# Designing a nanobody against a MurR/RpiR family regulator

The target is a MurR/RpiR family transcriptional regulator from Actinomycetes.

Target sequence: AHTVALMSTSERLDPALVGRVADAVAQSTHVDIYGIGGSAGIAVELQARLYRIGINAHAWSEAHVGLTSAALLGDSSVAIAFSNTGRTEETIEMLALAKSSGAYAVAVTSDPASPLAQVADAHLTSHAPGEYLKPDDLSAKHAQLFVIDLLYLLAAQRDFSRTTSLLAASAAAVAPHRRPLRPATRPRTVPSSKETTTA

Starting nanobody: QVQLQESGGGLVQAGGSLRLSCAASGYTVSSLFTGWYRQAPGKEREFVAAITRTGMLIYADSVKGRFTISRDNAKNTVYLQMNSLKPEDTAVYYCAADDTSGGYTTYWGQGTQVTVSS

Computed backbone of the complex, before any changes:
Amino acid sequence: AHTVALMSTSERLDPALVGRVADAVAQSTHVDIYGIGGSAGIAVELQARLYRIGINAHAWSEAHVGLTSAALLGDSSVAIAFSNTGRTEETIEMLALAKSSGAYAVAVTSDPASPLAQVADAHLTSHAPGEYLKPDDLSAKHAQLFVIDLLYLLAAQRDFSRTTSLLAASAAAVAPHRRPLRPATRPRTVPSSKETTTA
Amino acid sequence: QVQLQESGGGLVQAGGSLRLSCAASGYTVSSLFTGWYRQAPGKEREFVAAITRTGMLIYADSVKGRFTISRDNAKNTVYLQMNSLKPEDTAVYYCAADDTSGGYTTYWGQGTQVTVSS
């Protein structure tokens, strides 16, 4: 109920279900993420987000390696599959195998009656109400981005202190690869940057 | 042209069996992702079972253990053997094939009625 305001853009998403999926992700030992073709980028994006908050996640965009991973999953695993139509054969194969291996299987599709949705333990609808008038891949990507944003935020909320610490650590690790500020503008109250050495 | 024709539906008592056939023309059944869907009155069409091009069998949880999908390449036909039928299985059953060559297209048959009396 308290997450309903964060999910107010889509009546197709059940807030209680999204919360249960986020719980499973946060408590998992491993998350497999499947996405083929146009959904491959979304799978990689979710992997990167979950990894930054300490969740062991791997994205697979090819059936041979994805099926290999799915076969090795167990009852502390989560498998999340992205397919706008829910009819992408390779994605269905990977999720079905992951489920038969014991994983909690989650499908993200626009069609709750699709093969992918119907073999999953949970189906998350990837529509946003009223904002998408185009029936093309761009609209599907926006809906999928909304779902991964929500999953990420809810999973992060399950351990806010740990999440905050991990996000700070990852930002610090990449700071040397960013274009530096002009040398004369660095604040005297220097943040906890790489110059700090613990006493 | 890809065409699909279902047959084998009918009236059966609960606990009975039926075998549905989907005769395909215009493609080889092993070259597309082919499966069965059903639609009960007033409900959305839902997935029942499919066989992938590599031969993996996919079932909805509601039919697992009772229904069996198979493919006969010599007859270019996909079958759905339905055992231990329940009144909840009453629906129009549709065959469908998904073709991703040159674009994504789903071909649907006309449907065959299955009615399970209690």
């Amino acid at each position: 109920a308290h997450t309903v305001a964060l999910m107010s853009t889509s009546e197709r998403l059940d807030p209680a279900l999204v919360g249960r999926v986020a719980d499973a992700v946060a408590q998992s030992t491993h998350v497999d993420i499947y996405g083929i073709g146009g959904s491959a980028g979304i799978a990689v994006e979710l992997q990167a987000r979950l990894y930054r908050i300490g969740i062991n996640a791997h994205a697979w965009s090819e059936a041979h390696v994805g099926l290999t991973s799915a076969a090795l999953l167990g009852d502390s695993s989560v498998a999340i599959a992205f397919s706008n139509t829910g009819r992408t054969e390779e994605t269905i194969e990977m999720l079905a195998l992951a489920k038969s291996s014991g994983a909690y299987a989650v499908a993200v599709t626009s069609d709750p009656a699709s093969p992918l949705a119907q073999v999953a333990d949970a189906h998350l609808t990837s529509h946003a109400p009223g904002e998408y008038l185009k029936p093309d891949d761009l609209s599907a990507k926006h809906a999928q981005l909304f779902v991964i944003d929500l999953l990420y935020l809810l999973a992060a909320q399950r351990d806010f202190s740990r999440t905050t610490s991990l996000l700070a650590a990852s930002a610090a690790a990449v700071a040397p690869h960013r274009r530096p500020l002009r040398p004369a503008t660095r604040p005297r109250t220097v943040p906890s940057s790489k110059e700090t050495t613990t006493a | 042209q890809v065409q699909l024709q279902e047959s084998g539906g009918g009236l059966v008592q609960a606990g009975g069996s039926l075998r549905l056939s989907c005769a395909a023309s215009g493609y080889t059944v092993s070259s597309l992702f082919t499966g069965w869907y059903r639609q009960a009155p007033g409900k959305e069409r839902e997935f029942v079972a499919a066989i992938t091009r590599t031969g993996m069998l996919i079932y909805a949880d509601s039919v697992k253990g009772r229904f069996t999908i198979s493919r006969d390449n010599a007859k270019n036909t996909v079958y759905l053997q339905m055992n231990s039928l329940k009144p909840e299985d009453t629906a129009v059953y549709y065959c469908a094939a998904d073709d991703t060559s040159g674009g994504y297209t789903t071909y649907w048959g006309q449907g065959t009625q299955v009615t399970v009396s209690s």

Every structure and outcome here is computed, and none is measured.

## Trial 1

Where does Thr54Arg+Ser101Gly+Thr106Leu stand relative to the starting nanobody?

Result: Ahead in predicted binding, so it becomes the working design.

In CDR2, Thr54's hydrogen bond to target Glu93 gives way to a salt bridge from Arg54, plus a backbone hydrogen bond with target Glu89. Positive charge suits this acidic helix. In CDR3, Leu106 rests against target Arg87, which threonine only grazed, while position 101 stays unengaged. The pose shifts, and no single mutation can take the credit.

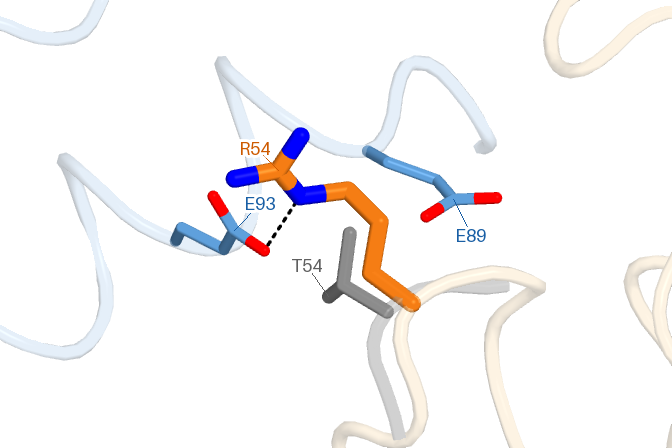
Thr54Arg beside target Glu89 and Glu93, with the old side chain gray, the new one orange and target residues blue. Here and below, any dashes link polar atoms that lie close in one sampled model; the text counts only contacts that most of the models share.

## Trial 2

Does Arg54Thr+Gly102Tyr+Tyr104Asp compromise binding?

Result: Yes, predicted binding weakens, and the working design stays.

The binder gives up its salt bridge to target Glu93, and position 104 loses its packing against target Thr85 and Pro135. The new Tyr102 reaches target Ile36 and Thr88, apparently without making up the difference.

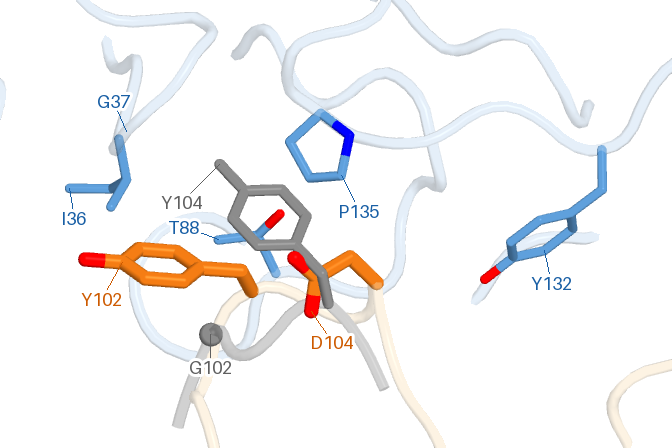
Tyr104Asp and Gly102Tyr, with target Ile36, Thr88 and Pro135.

## Trial 3

Is Tyr59Gln a good or bad idea for binding?

Result: A bad idea; predicted binding drops sharply, so tyrosine stays.

Tyr59 in CDR2 has no lasting target contact, and glutamine only brushes target Gln118. Binder Met56 loses target Ile92, but other contacts form, so the contacts do not explain the drop.

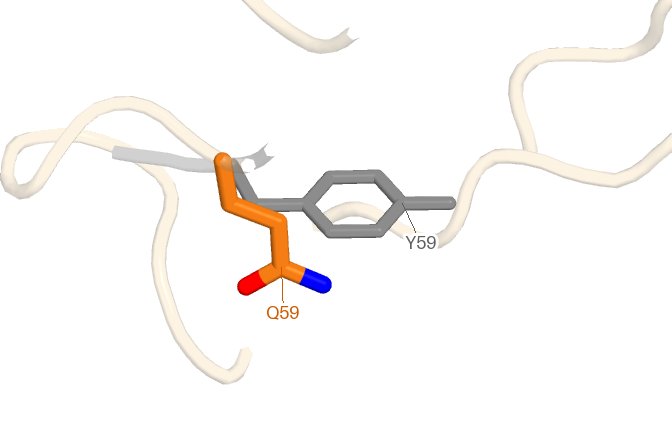
Tyr59Gln, with no target residue near enough to draw.

## Trial 4

Does the binder attach better after Phe33Ala+Arg53Ser+Arg54Tyr?

Result: No, it is predicted to attach far less well and is set aside.

The variant cannot be placed reliably. In the working design, Phe33 of CDR1 lies against target Arg87, Glu89, Ile92 and Pro115, while binder Arg53 and Arg54 pair with target Glu89 and Glu93. Removing that ring and both charges probably strips away too much support.

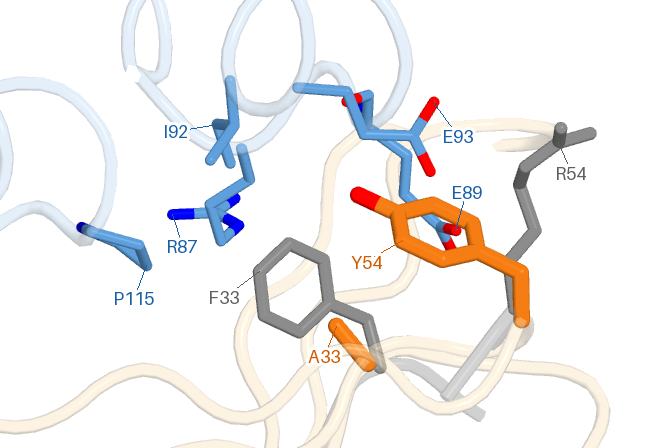
Arg54Tyr and Phe33Ala overlaid on the earlier pose, with target Arg87, Glu89, Ile92, Glu93 and Pro115.

## Trial 5

Is Arg54Pro+Gly103Ala likely to hurt the interaction?

Result: Yes, the predicted harm is large, and neither mutation is kept.

No dependable pose emerges. Proline cannot replace Arg54's salt bridge to target Glu93 and may distort CDR2. Binder Gly103 has no steady contact, though alanine could restrict its loop.

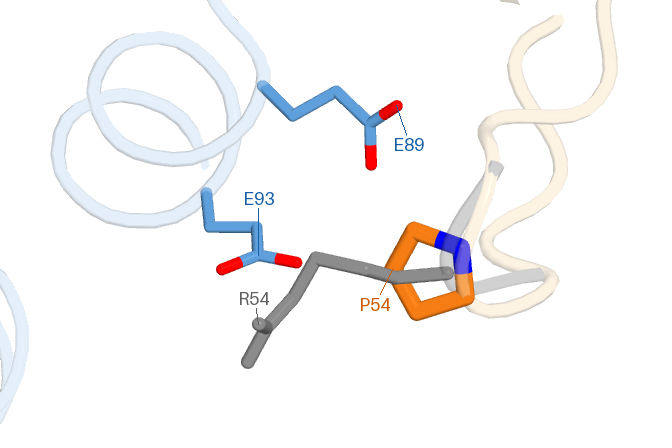
Arg54Pro overlaid on the earlier pose, with target Glu89 and Glu93.

## Trial 6

Is Ile58Met+Gly103Gln worse at binding than the working design?

Result: Yes, it is predicted to be much worse and is discarded.

Met58 keeps isoleucine's contact with target Ile92 and adds target Pro115, while Gln103 skims target Thr85. Binder Phe33 loses its own contact with that Ile92, which may signal disturbed hydrophobic packing, but the contacts hardly account for so large a loss.

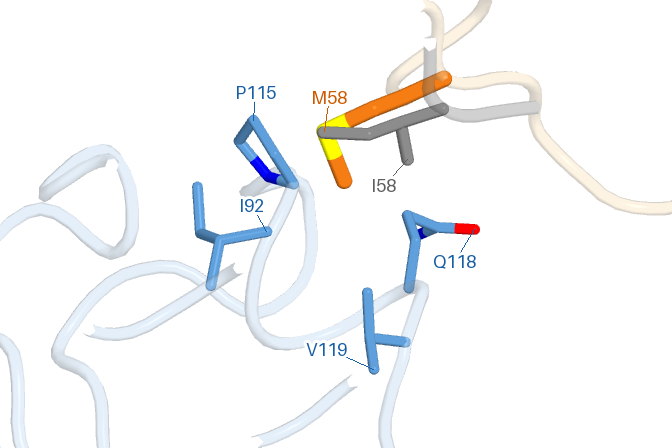
Ile58Met with target Ile92, Pro115, Gln118 and Val119.

## Trial 7

Where does Phe33Thr+Arg53Lys stand relative to the working design?

Result: Far behind in predicted binding, so it is dropped.

Its placement is uncertain. Threonine is probably too small to cover target Ile92 and Pro115 as Phe33 does. Lysine keeps the charge but may not reproduce Arg53's hold on target Glu89. Either could be responsible.

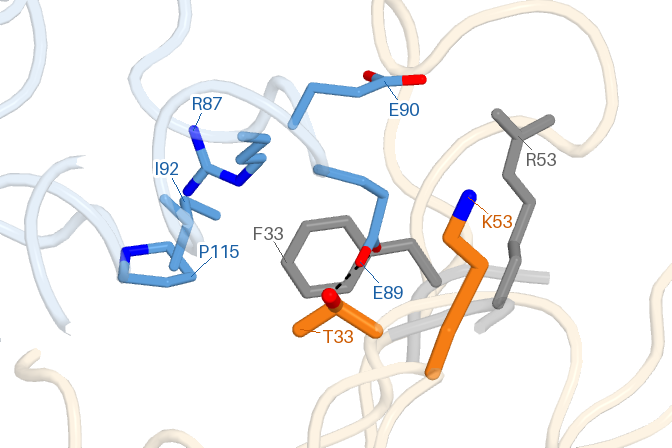
Phe33Thr and Arg53Lys with target Arg87, Glu89, Glu90, Ile92 and Pro115.

## Trial 8

Does Thr52Asn+Ile58Met+Tyr104Ser compromise binding?

Result: Yes, severely in the prediction, and the working design stands.

Three packing sites change together: binder Thr52 against target Glu89, binder Ile58 against target Ile92, and binder Tyr104 against target Thr85 and Pro135. The variant has no trustworthy pose, and their effects cannot be separated.

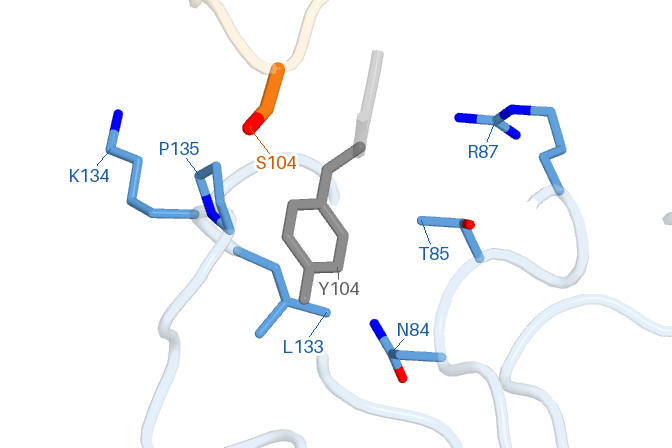
Tyr104Ser overlaid on the earlier pose, with target Thr85, Arg87 and Pro135.

## Trial 9

Is Ile58Tyr a good or bad idea for binding?

Result: A bad idea; predicted affinity falls steeply, so isoleucine stays.

Binder Ile58 meets target Ile92, one aliphatic side chain against another. With tyrosine the binder finds no convincing position, suggesting that a large ring with a polar tip fits poorly here.

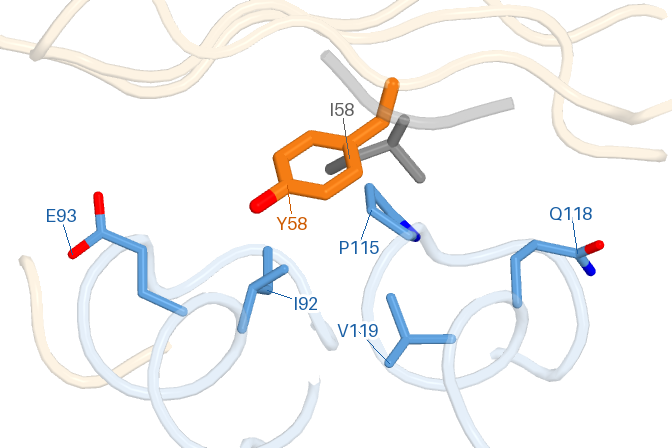
Ile58Tyr with target Ile92, Glu93 and Pro115.

## Trial 10

Does the binder attach better after Thr52Ser+Ile58Leu?

Result: Yes, it is predicted to attach better and becomes the working design.

Ser52 keeps threonine's contact with target Glu89 and adds a hydrogen bond to target Glu93, while Leu58 still covers target Ile92. As the pose shifts, binder Arg53 gains a salt bridge to target Glu90, and framework Phe47 bonds backbone to backbone with target Ala113. Some packing against target Arg87 and Ile92 is lost. Together, these modest changes in shape may let the binder settle more comfortably.

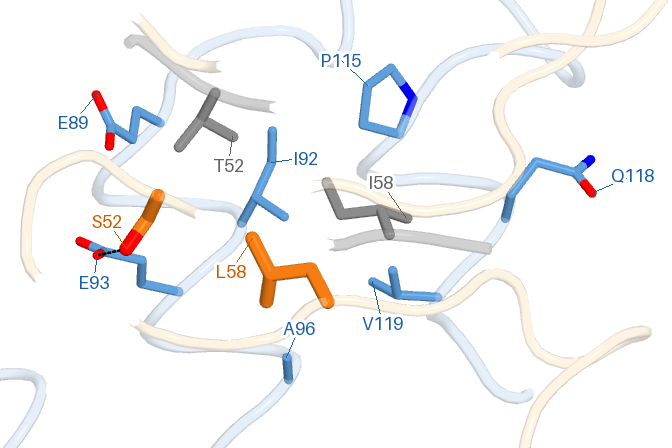
Ile58Leu and Thr52Ser with target Glu89, Ile92 and Glu93.

## Trial 11

Is Ser52Gly+Asp98Tyr+Tyr104Leu likely to hurt the interaction?

Result: Yes, it is expected to hurt greatly and is not kept.

The pose becomes unreliable. Glycine removes the hydroxyl facing target Glu93. Binder Asp98 and Tyr104 make only light contact with target Arg87, although losing a negative charge near that arginine may also matter.

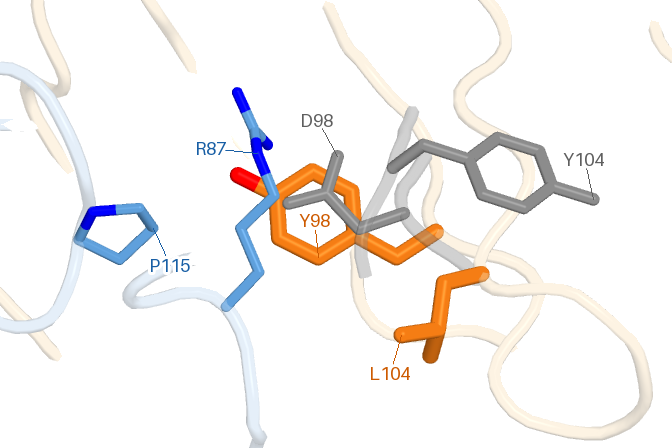
Tyr104Leu and Asp98Tyr overlaid on the earlier pose, with target Arg87 and Pro115.

## Trial 12

Is Gly103Ser worse at binding than the working design?

Result: No, it is predicted to be better and is carried forward.

Gly103 grazes target Thr85 and Arg87, whereas serine makes no steady contact. The benefit seems indirect, perhaps from a reshaped CDR3: binder Thr100 gains a hydrogen bond to target Glu89, and binder Tyr104 a backbone hydrogen bond with target Arg87.

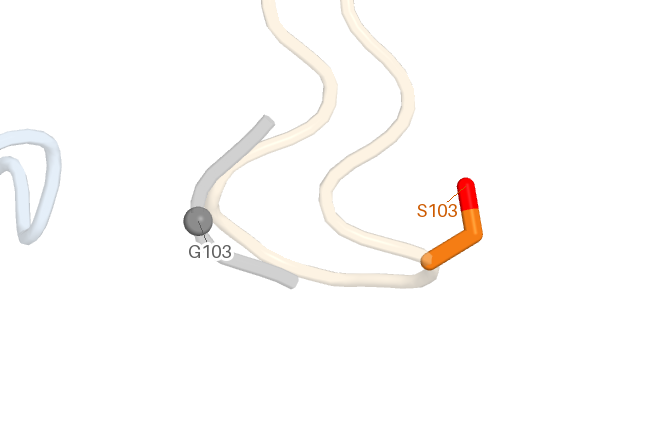
Gly103Ser, with no target residue near enough to draw.

## Trial 13

Where does Ser52His stand relative to the working design?

Result: Far behind in computed binding, so serine stays.

Ser52 sits against target Glu89 and Glu93, hydrogen bonding to the latter. Histidine yields no reliable pose, plausibly because its ring crowds this spot.

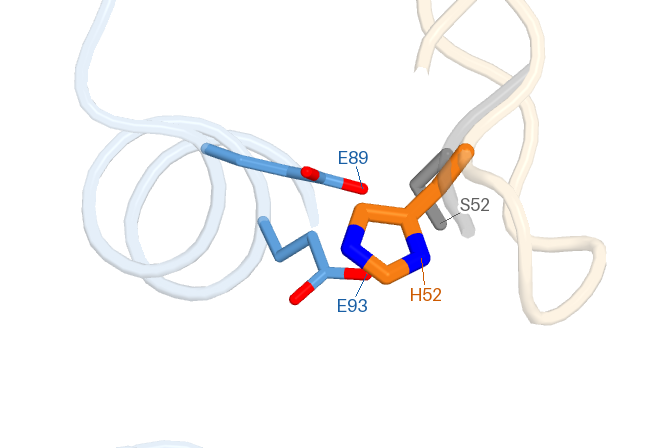
Ser52His overlaid on the earlier pose, with target Glu89 and Glu93.

## Trial 14

Does Ser52Gly alone compromise binding?

Result: Yes, predicted binding suffers heavily, and serine is retained.

Again the binder cannot be placed with confidence, yet glycine cannot crowd anything. Position 52 probably needs a small side chain with a hydroxyl for target Glu93, though extra loop flexibility could also contribute.

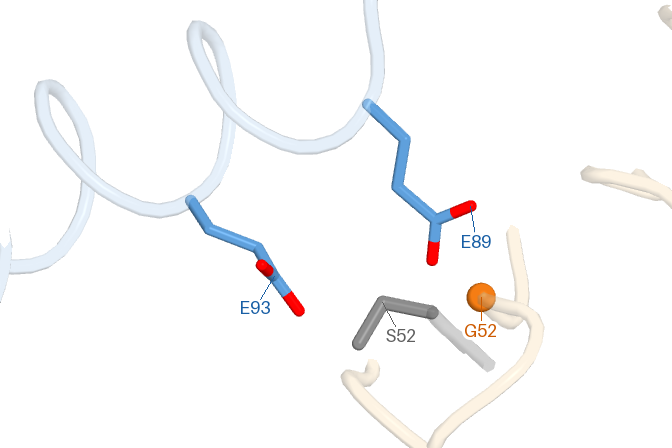
Ser52Gly with target Glu89 and Glu93.

## Trial 15

Is Arg54Val a good or bad idea for binding?

Result: A bad idea; modelled binding plunges, so arginine stays.

Arg54 lies along target Leu67 and forms a salt bridge with target Glu93. With valine the binder adopts a different pose, where position 54 meets target His142. The long, charged side chain therefore seems to help orient this design.

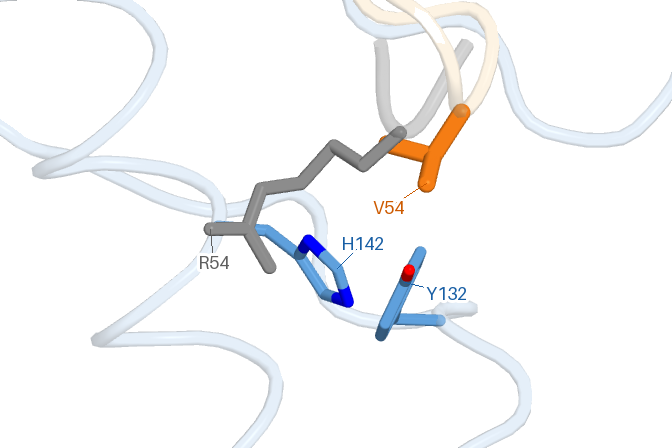
Arg54Val in the variant's pose, with target Tyr132 and His142.

## Trial 16

Does the binder attach better after Tyr59Phe?

Result: No, predicted binding is about as before, and the working design is unchanged.

Both rings only skim target Gln118 and Val119, so the hydroxyl looks dispensable. Given the earlier loss with glutamine, the ring may support the nanobody's own structure.

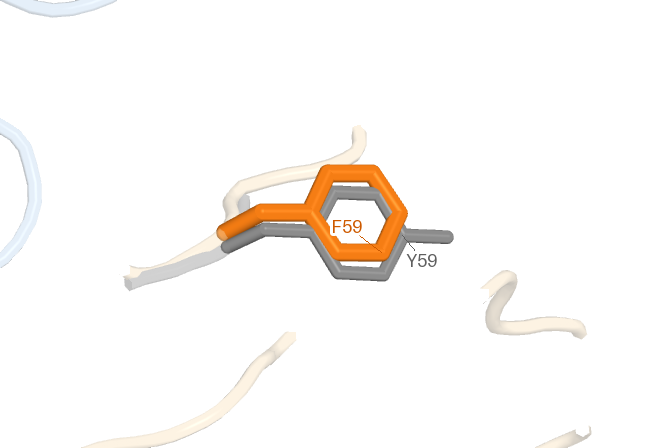
Tyr59Phe, with no target residue near enough to draw.

## The final design

The best design comes from trial 12 and carries Thr52Ser+Thr54Arg+Ile58Leu+Ser101Gly+Gly103Ser+Thr106Leu. It is predicted to bind far better than the start, with a confidently modelled interface.

Final sequence: QVQLQESGGGLVQAGGSLRLSCAASGYTVSSLFTGWYRQAPGKEREFVAAISRRGMLLYADSVKGRFTISRDNAKNTVYLQMNSLKPEDTAVYYCAADDTGGSYTLYWGQGTQVTVSS

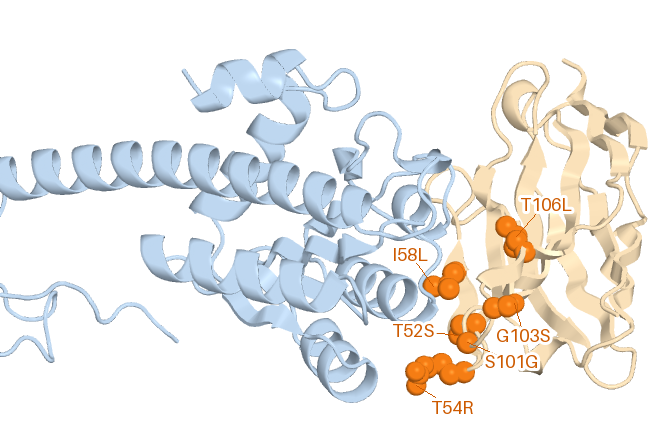
The final complex, with the target pale blue, the binder pale orange and mutated side chains as orange spheres.

## What this target wants

Against the target's acidic helix (Glu89, Glu90 and Glu93), the predictions favor arginines at binder positions 53 and 54 and a small hydroxyl side chain at 52. For the hydrophobic patch at target Ile92 and Pro115, they favor binder Phe33 and a branched aliphatic residue at 58, with leucine tested only alongside Ser52.

CDR3 surrounds target Arg87 with Asp98's negative charge and the packing of Tyr104 and Leu106, apparently helped by Ser103. The framework adds contacts left untested here: Phe47 with target Ala113, and Asp61 with target Lys99 and Gln118.

In the binder, the predictions argue against glycine or histidine at 52, valine at 54, tyrosine at 58 and replacing the aromatic ring at 59 with glutamine. Shrinking Phe33, replacing Arg53 or Tyr104, and placing methionine at 58 also look unfavorable, though only combined mutations support those warnings.